The target is a 3-hydroxyacyl-CoA dehydrogenase family protein from Flavobacteriaceae, possibly a single domain: MQIIYGNVFNDVVQFSKAIGMLALPLKKEQPGYIINSMLVPLFESATDLLAQEVATVETIDKTWMKATGSPMGPLAMLDVVGLTTLYNVTMMVADKTKDPIKIKKVKFLKENFIEQHKLGVATGEGFYTYPNPAYKKPDFLE

The starting design is a 79-residue minibinder: MSEFERKRRLRAEALRLALARAGVRARVRPSEDRAEEEFGIISVIVRVDGQRILVVGEIDSPISDEELEAIIRRLRALQ

A model of the two together, with the target as the first chain:
Amino acid sequence: MQIIYGNVFNDVVQFSKAIGMLALPLKKEQPGYIINSMLVPLFESATDLLAQEVATVETIDKTWMKATGSPMGPLAMLDVVGLTTLYNVTMMVADKTKDPIKIKKVKFLKENFIEQHKLGVATGEGFYTYPNPAYKKPDFLE
Amino acid sequence: MSEFERKRRLRAEALRLALARAGVRARVRPSEDRAEEEFGIISVIVRVDGQRILVVGEIDSPISDEELEAIIRRLRALQ
Repeated sequence: MQIIYGNVFNDVVQFSKAIGMLALPLKKEQPGYIINSMLVPLFESATDLLAQEVATVETIDKTWMKATGSPMGPLAMLDVVGLTTLYNVTMMVADKTKDPIKIKKVKFLKENFIEQHKLGVATGEGFYTYPNPAYKKPDFLE
Repeated sequence: MSEFERKRRLRAEALRLALARAGVRARVRPSEDRAEEEFGIISVIVRVDGQRILVVGEIDSPISDEELEAIIRRLRALQ
């Protein structure tokens, strides 16, 4: 049953291309498909680094932006997604796994963001301050 | 419905109609991936003949929404 490159797939490719899109075969569907399946672990890794005090918000994001060419780092992306969602997910993972890093991250997020109403772009403040966050300044990566 | 969701549905509609005209009955629906908008990405899912295809484009597509709407109107008018 696995996808094969047949006439139907070629029709989808042709029509996708005609409307400026790229057709990509999936062998399976899963929640989050491809991009969210990659972004969620990225967000977890970036916030683990922050909660373990490996580096500052800006250092983590600059490293990502410089290494990948992305216009935003993972912590900036999380400000757009919203920190309440991050916190709730982190609590669920900490409760299920009892992972000391996740437990520390819950406390870190609660004390430094949630309790201070720093929930991201929607509140004007999260890891950065809005509407003119540091990562949008032209010299951010200098 | 948000402008982003409208753009996703427009692309799904165009693709479904084009496939139908080619004799291919497919289920085409917008992706429910919320992160796409932040990355300037639009995607739809095509399910047909046991195949699953992710179709990805950019919000700022080389084909304008007006051109795409014109394509849809032509596809709908064909018998």

In the starting model, the binder's third strand pairs with the target strand running through Leu22 and Leu24. Its first helix lies against target Val12 and Phe15, and its second reaches target Leu39, Met77 and Val80. All structures and outcomes here are computed, and no affinity has been measured. Each step mutates the binder, starting from the best design so far.

## Step 1

Q: Which better describes the Leu19Phe/Val55Ile variant: a stronger predicted binder than the starting design, or a weaker one?

A: A weaker one, with no reliable placement on the target. Leu19, in the first helix, rests against target Asp11, Val12 and Phe15, while Val55, in the third strand, meets target Met21 and Ala23. Both replacements add bulk and may crowd a snug fit, though neither is tested alone.

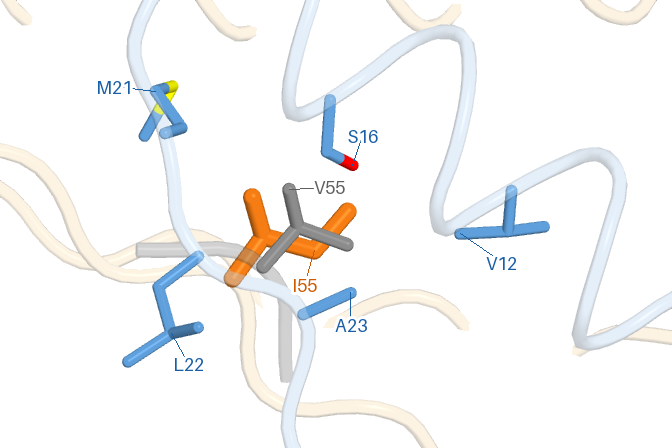
Val55Ile near target Met21 and Ala23, with the old side chain gray, the new one orange and target residues blue. Dashes in these pictures mark polar contacts in a single prediction; the text goes by what most predictions agree on, which may be fewer bonds.

## Step 2

Q: Sort Ala18Leu into one of three predicted bins: stronger binder, weaker binder, or no change.

A: No change. This first-helix position touches target Phe15 as either alanine or leucine, so the larger side chain finds no new partner.

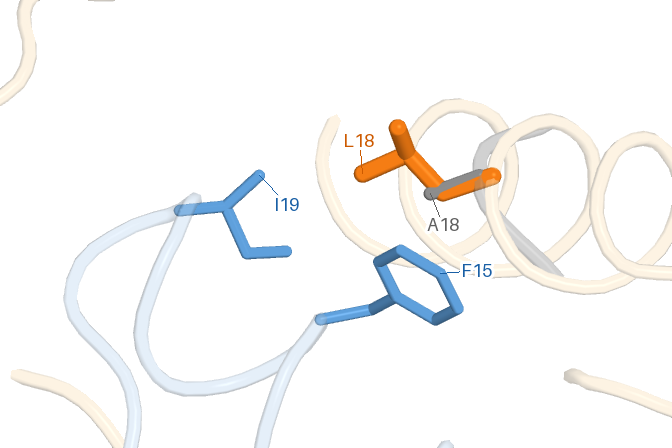
Ala18Leu beside target Phe15 and Ile19.

## Step 3

Q: Is Phe39Leu/Val56Pro predicted to strengthen or weaken binding?

A: To weaken it greatly, leaving no dependable model of the complex. Phe39, in the second helix, lies against target Leu39 and Met77, and leucine offers less surface. Val56 makes a backbone hydrogen bond with target Leu22, and proline, lacking an amide hydrogen, suits strand pairing poorly. Either mutation could be responsible.

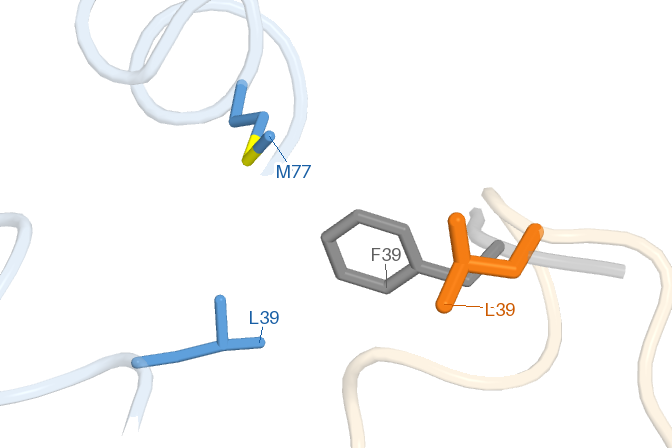
Phe39Leu, laid onto the earlier design's pose, with target Leu39 and Met77.

## Step 4

Q: Is Arg52Pro/Val56Pro expected to bind more strongly or more weakly than the best design so far?

A: Far more weakly, again without a trustworthy pose. Arg52 pairs its backbone with target Leu26 and also touches target Lys28 and Glu29. Prolines near both ends of the third strand probably disrupt its pairing with the target.

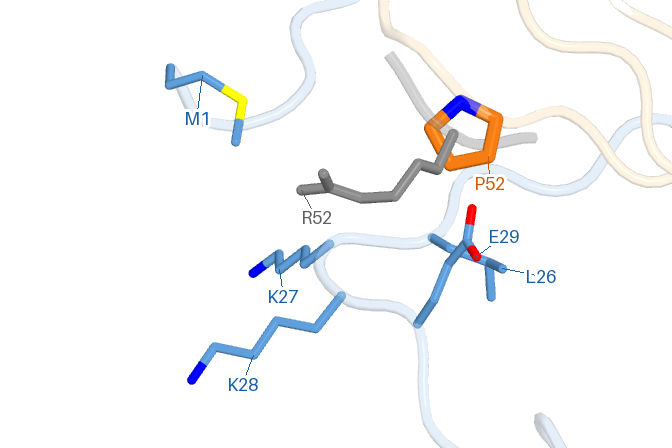
Arg52Pro, laid onto the earlier design's pose, with target Leu26, Lys28 and Glu29.

## Step 5

Q: Where does the prediction put Ala22Glu/Ile53Met: stronger, weaker or unchanged?

A: Unchanged. Glu22, in the first helix, keeps alanine's contact with target Phe15. Met53, in the third strand, keeps isoleucine's contacts with target Phe9, Val12 and Ala23 and adds Leu24. A flexible hydrophobic side chain seems to fit here without paying off, although the two mutations could offset each other.

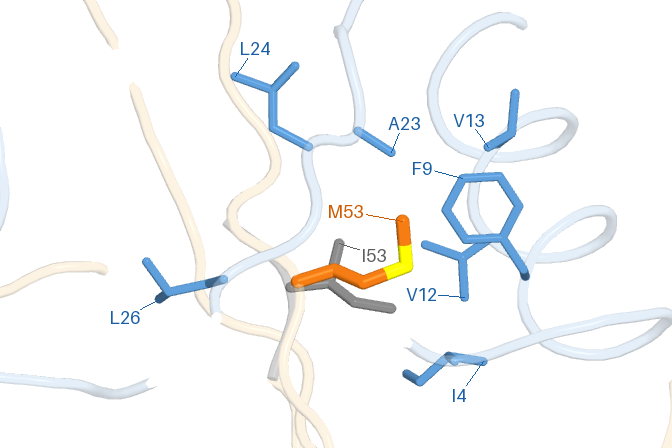
Ile53Met among target Phe9, Val12, Ala23 and Leu24.

## Step 6

Q: Is Arg34Pro predicted to strengthen or weaken binding?

A: To strengthen it, and this becomes the best design so far. Arg34, in the loop before the second helix, only grazes target Asn36, whereas proline settles against it. Binder Glu32 and Asp33 now touch target Tyr33, and Asp33 gains a hydrogen bond to the backbone of target Ile35. Proline restricts backbone motion, so it plausibly holds the loop in a shape that fits.

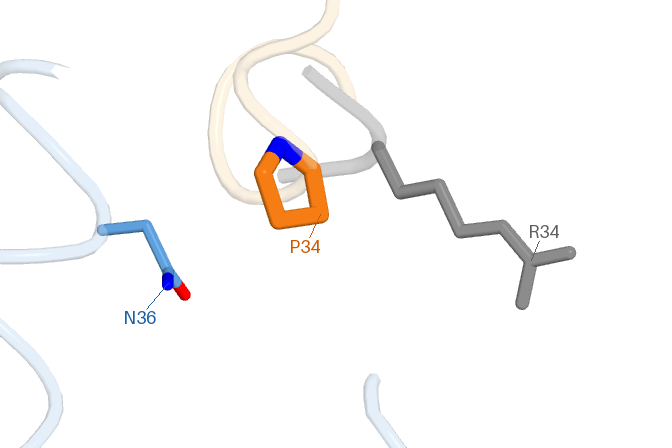
Arg34Pro next to target Asn36.

## Step 7

Q: Which better describes Leu68Met: a stronger predicted binder or a weaker one?

A: Neither; it is modelled as equivalent. Both side chains reach from the third helix to target Ile19, and they are similar in size and hydrophobicity. A new contact between binder Ile41 and target Ile35 brings no evident benefit.

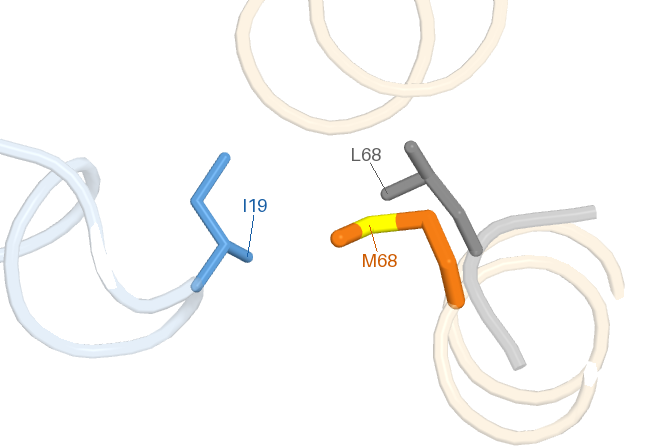
Leu68Met beside target Ile19.

## Step 8

Q: Sort Arg47Asn by predicted binding: stronger, weaker or no change.

A: No change. Arg47, in the second strand, forms a salt bridge with target Glu29, while the short, neutral asparagine holds no lasting contact. Binder Arg52 also loses its bridge to Glu29. These charge pairs apparently contribute little, perhaps because water competes for them.

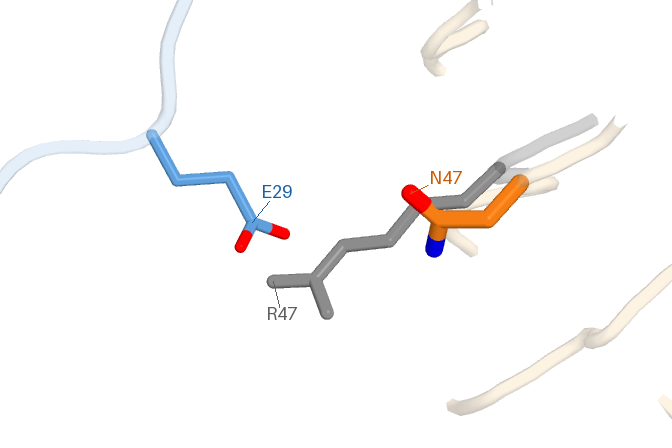
Arg47Asn near target Glu29.

## Step 9

Q: Is Val56Leu predicted to strengthen or weaken binding?

A: Neither; predicted binding stays about the same. Leucine retains the backbone hydrogen bond with target Leu22 and adds no contact. Unlike proline, it leaves the strand's backbone chemistry intact.

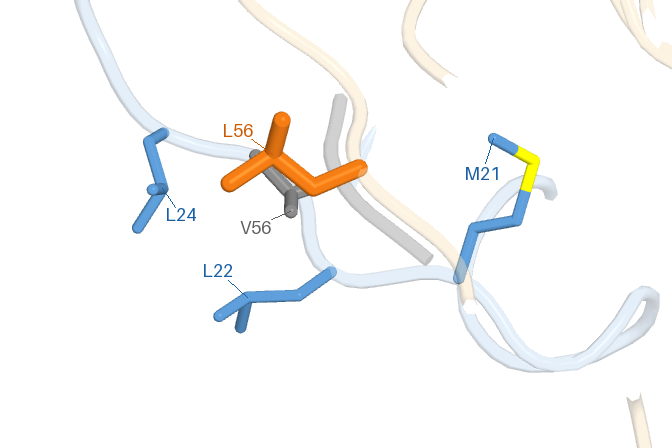
Val56Leu with target Met21, Leu22 and Leu24.

## Step 10

Q: Is the Glu32Lys variant modelled as a stronger binder or a weaker one?

A: Neither. This loop position lies against target Tyr33 before and after the charge reversal, suggesting that the contact depends little on charge.

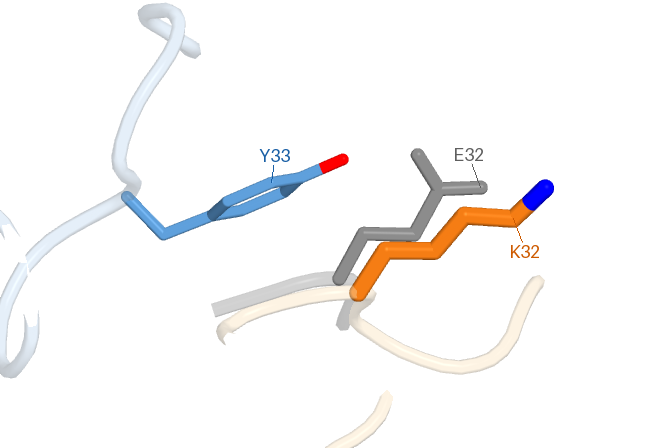
Glu32Lys beside target Tyr33.

## Step 11

Q: Which predicted bin takes Phe39Tyr: stronger binder, weaker binder, or no change?

A: Weaker binder, by a large margin, and its position on the target becomes uncertain. Phe39 sits among target Ile35, Leu39 and Met77, all hydrophobic. Tyrosine adds only a hydroxyl, which probably lacks either room or a hydrogen-bond partner there. This lone mutation shows how selective the position is.

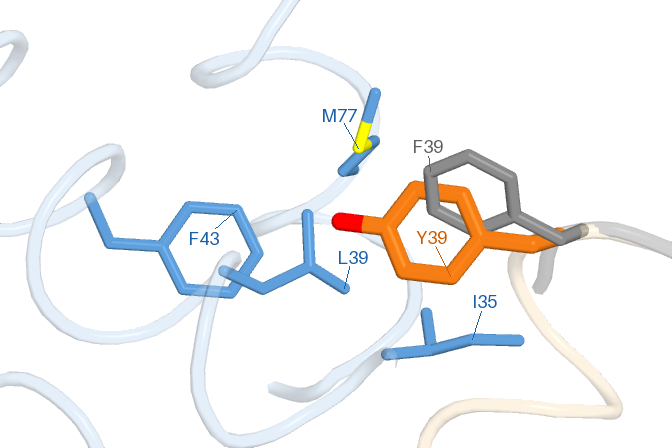
Phe39Tyr, laid onto the earlier design's pose, with target Ile35, Leu39, Phe43 and Met77.

## Step 12

Q: Is Ser31Ile predicted to strengthen or weaken binding?

A: Neither. Isoleucine makes firm contact with target Tyr33, which serine only brushes. However, its loop neighbors Glu32 and Asp33 lose their hold on that ring, and Asp33 loses its hydrogen bond to target Ile35. The gain and losses may cancel.

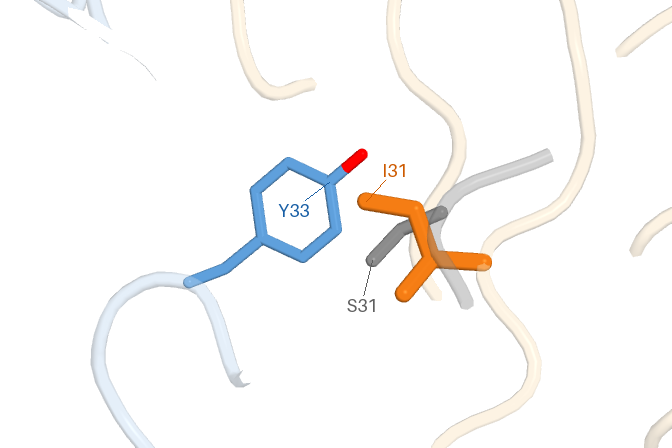
Ser31Ile beside target Tyr33.

## Step 13

Q: Which better describes Glu38Ile/Val56Met: a stronger predicted binder than the best design so far, or a weaker one?

A: A much stronger one, and both mutations are carried forward. Glu38, in the second helix, touches only target Val80, whereas isoleucine also reaches target Met77 and Val81, replacing a charge with a side chain suited to that hydrophobic patch. Met56 preserves the backbone bond with target Leu22 and extends to target Leu24. Both changes plausibly bury more nonpolar surface, but their shares cannot be separated.

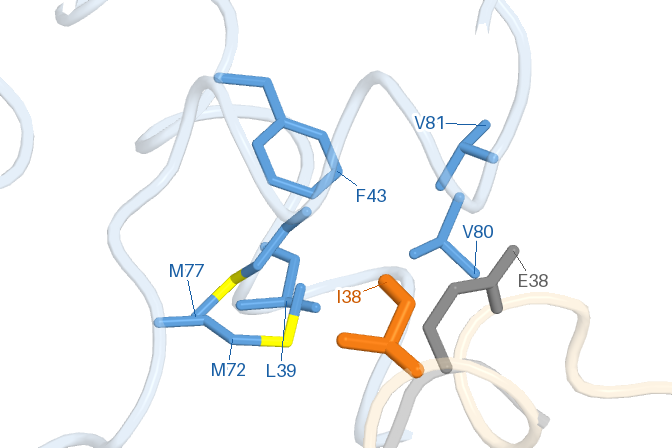
Glu38Ile with target Met77, Val80 and Val81.

## Step 14

Q: Sort Asp49Asn into a predicted bin: stronger, weaker or no change.

A: No change. Either residue, in the loop between the second and third strands, only skims target Val8, so removing the charge alters little at the interface.

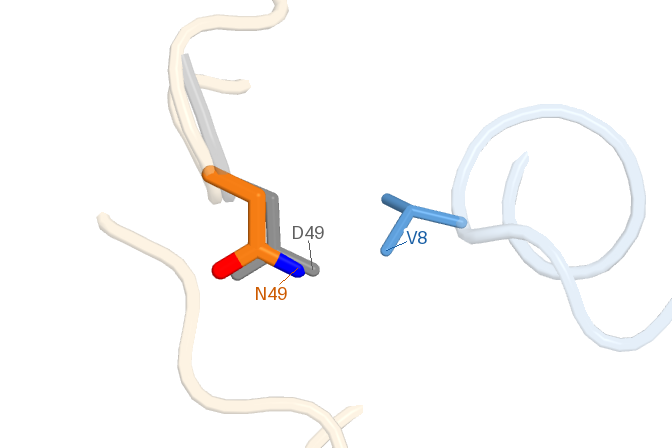
Asp49Asn near target Val8.

## Step 15

Q: Is Gln51Asn predicted to strengthen or weaken binding?

A: To weaken it. Gln51, in the third strand, lightly touches target Ile4, Val8 and Phe9, while the shorter asparagine contacts target Met1. Elsewhere, binder Glu32 and Asp33 lose contact with target Tyr33, though binder Ile45 gains it. The binder may shift slightly, but these mixed changes do not clearly explain the decline.

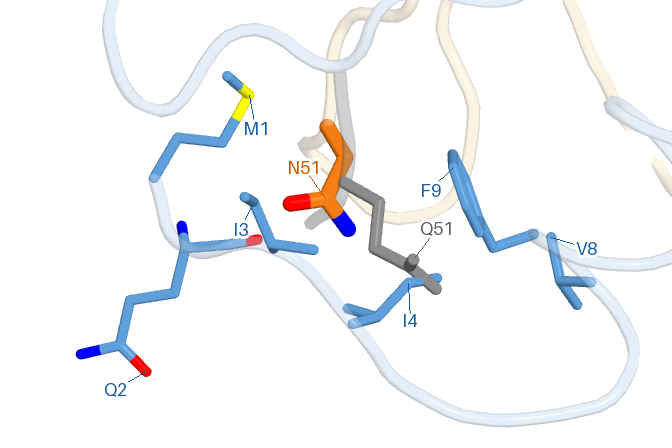
Gln51Asn with target Met1, Ile4, Val8 and Phe9.

## Step 16

Q: Is Phe39Arg/Gly57Ala expected to be a stronger binder or a weaker one?

A: A far weaker one. Arg39 hydrogen-bonds to target Asn36 but gives up phenylalanine's contacts with target Ile35, Leu39 and Met77. Ala57, in the third strand, meets target Met21 more fully than glycine, while binder Arg11 and Leu15 lose target Ile19. Given step 11, losing Phe39 is a likely cause, although Ala57 may contribute.

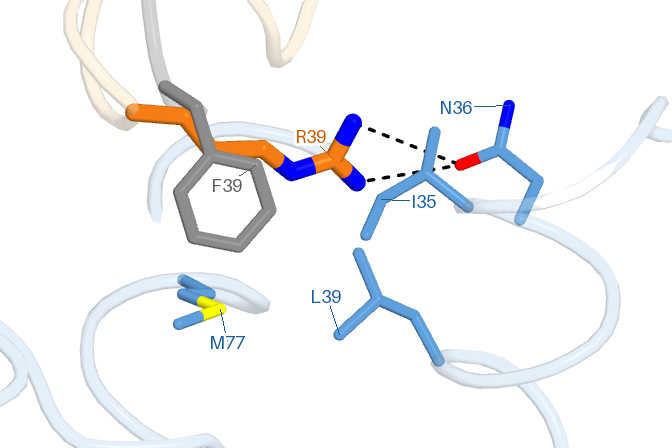
Phe39Arg with target Ile35, Asn36, Leu39 and Met77.

## Step 17

Q: Sort Leu54Met/Ile63Leu by predicted binding: stronger, weaker or no change.

A: Weaker. Met54, in the third strand, keeps leucine's backbone bond with target Leu24 and its contact with target Leu26. In the loop, Leu63 loses isoleucine's hold on target Ile19, as do binder Arg11 and Leu15. Looser packing around Ile19 may explain the result, but neither mutation is isolated.

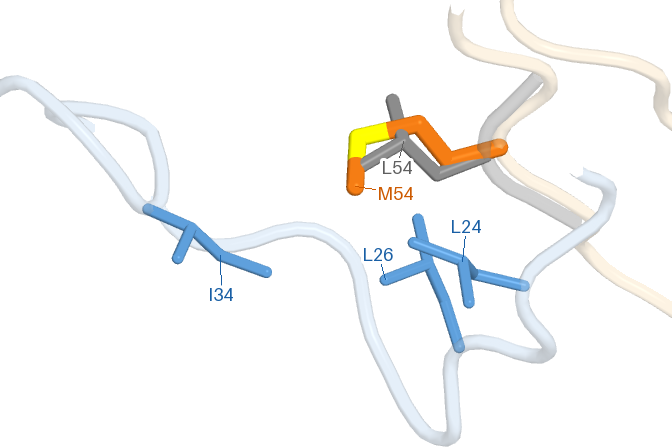
Leu54Met with target Leu24, Leu26 and Ile34.

## What the target wants

The best design overall carries Arg34Pro/Glu38Ile/Val56Met. Its interface is modelled with confidence, and it is predicted to bind far better than the start: MSEFERKRRLRAEALRLALARAGVRARVRPSEDPAEEIFGIISVIVRVDGQRILVMGEIDSPISDEELEAIIRRLRALQ

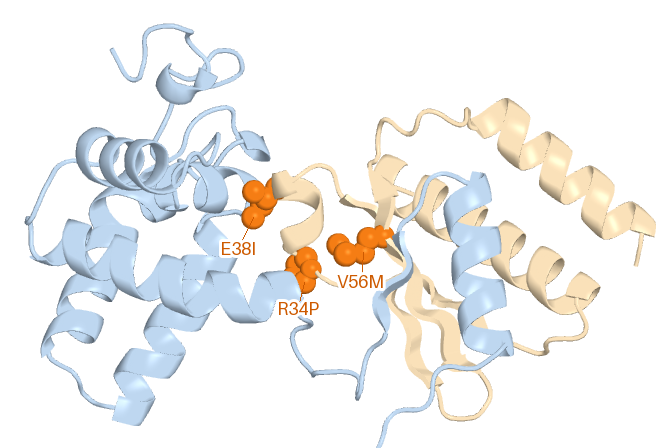
The final complex, with the target pale blue, the binder pale orange and side chains that differ from the start as orange spheres.

The predictions favor an intact third strand, with binder positions 52, 54 and 56 pairing with the backbone of target Leu26, Leu24 and Leu22. They favor phenylalanine at binder position 39, against target Ile35, Leu39 and Met77, and the combination of Ile38, on target Met77, Val80 and Val81, with Met56, on target Leu24. Proline suits loop position 34, beside target Asn36.

They also support keeping binder Gln51 and the hydrophobic contacts of Leu19, Leu54, Val55 and Ile63, though those four are changed only in pairs. Binder positions 18, 31, 32, 47, 49 and 68 tolerate the substitutions tried, and the salt bridges to target Glu29 appear dispensable. The changes to avoid, on these predictions, are proline in the pairing strand, polar groups at position 39, added bulk at 19 and 55 together, and anything that loosens the contacts around target Ile19.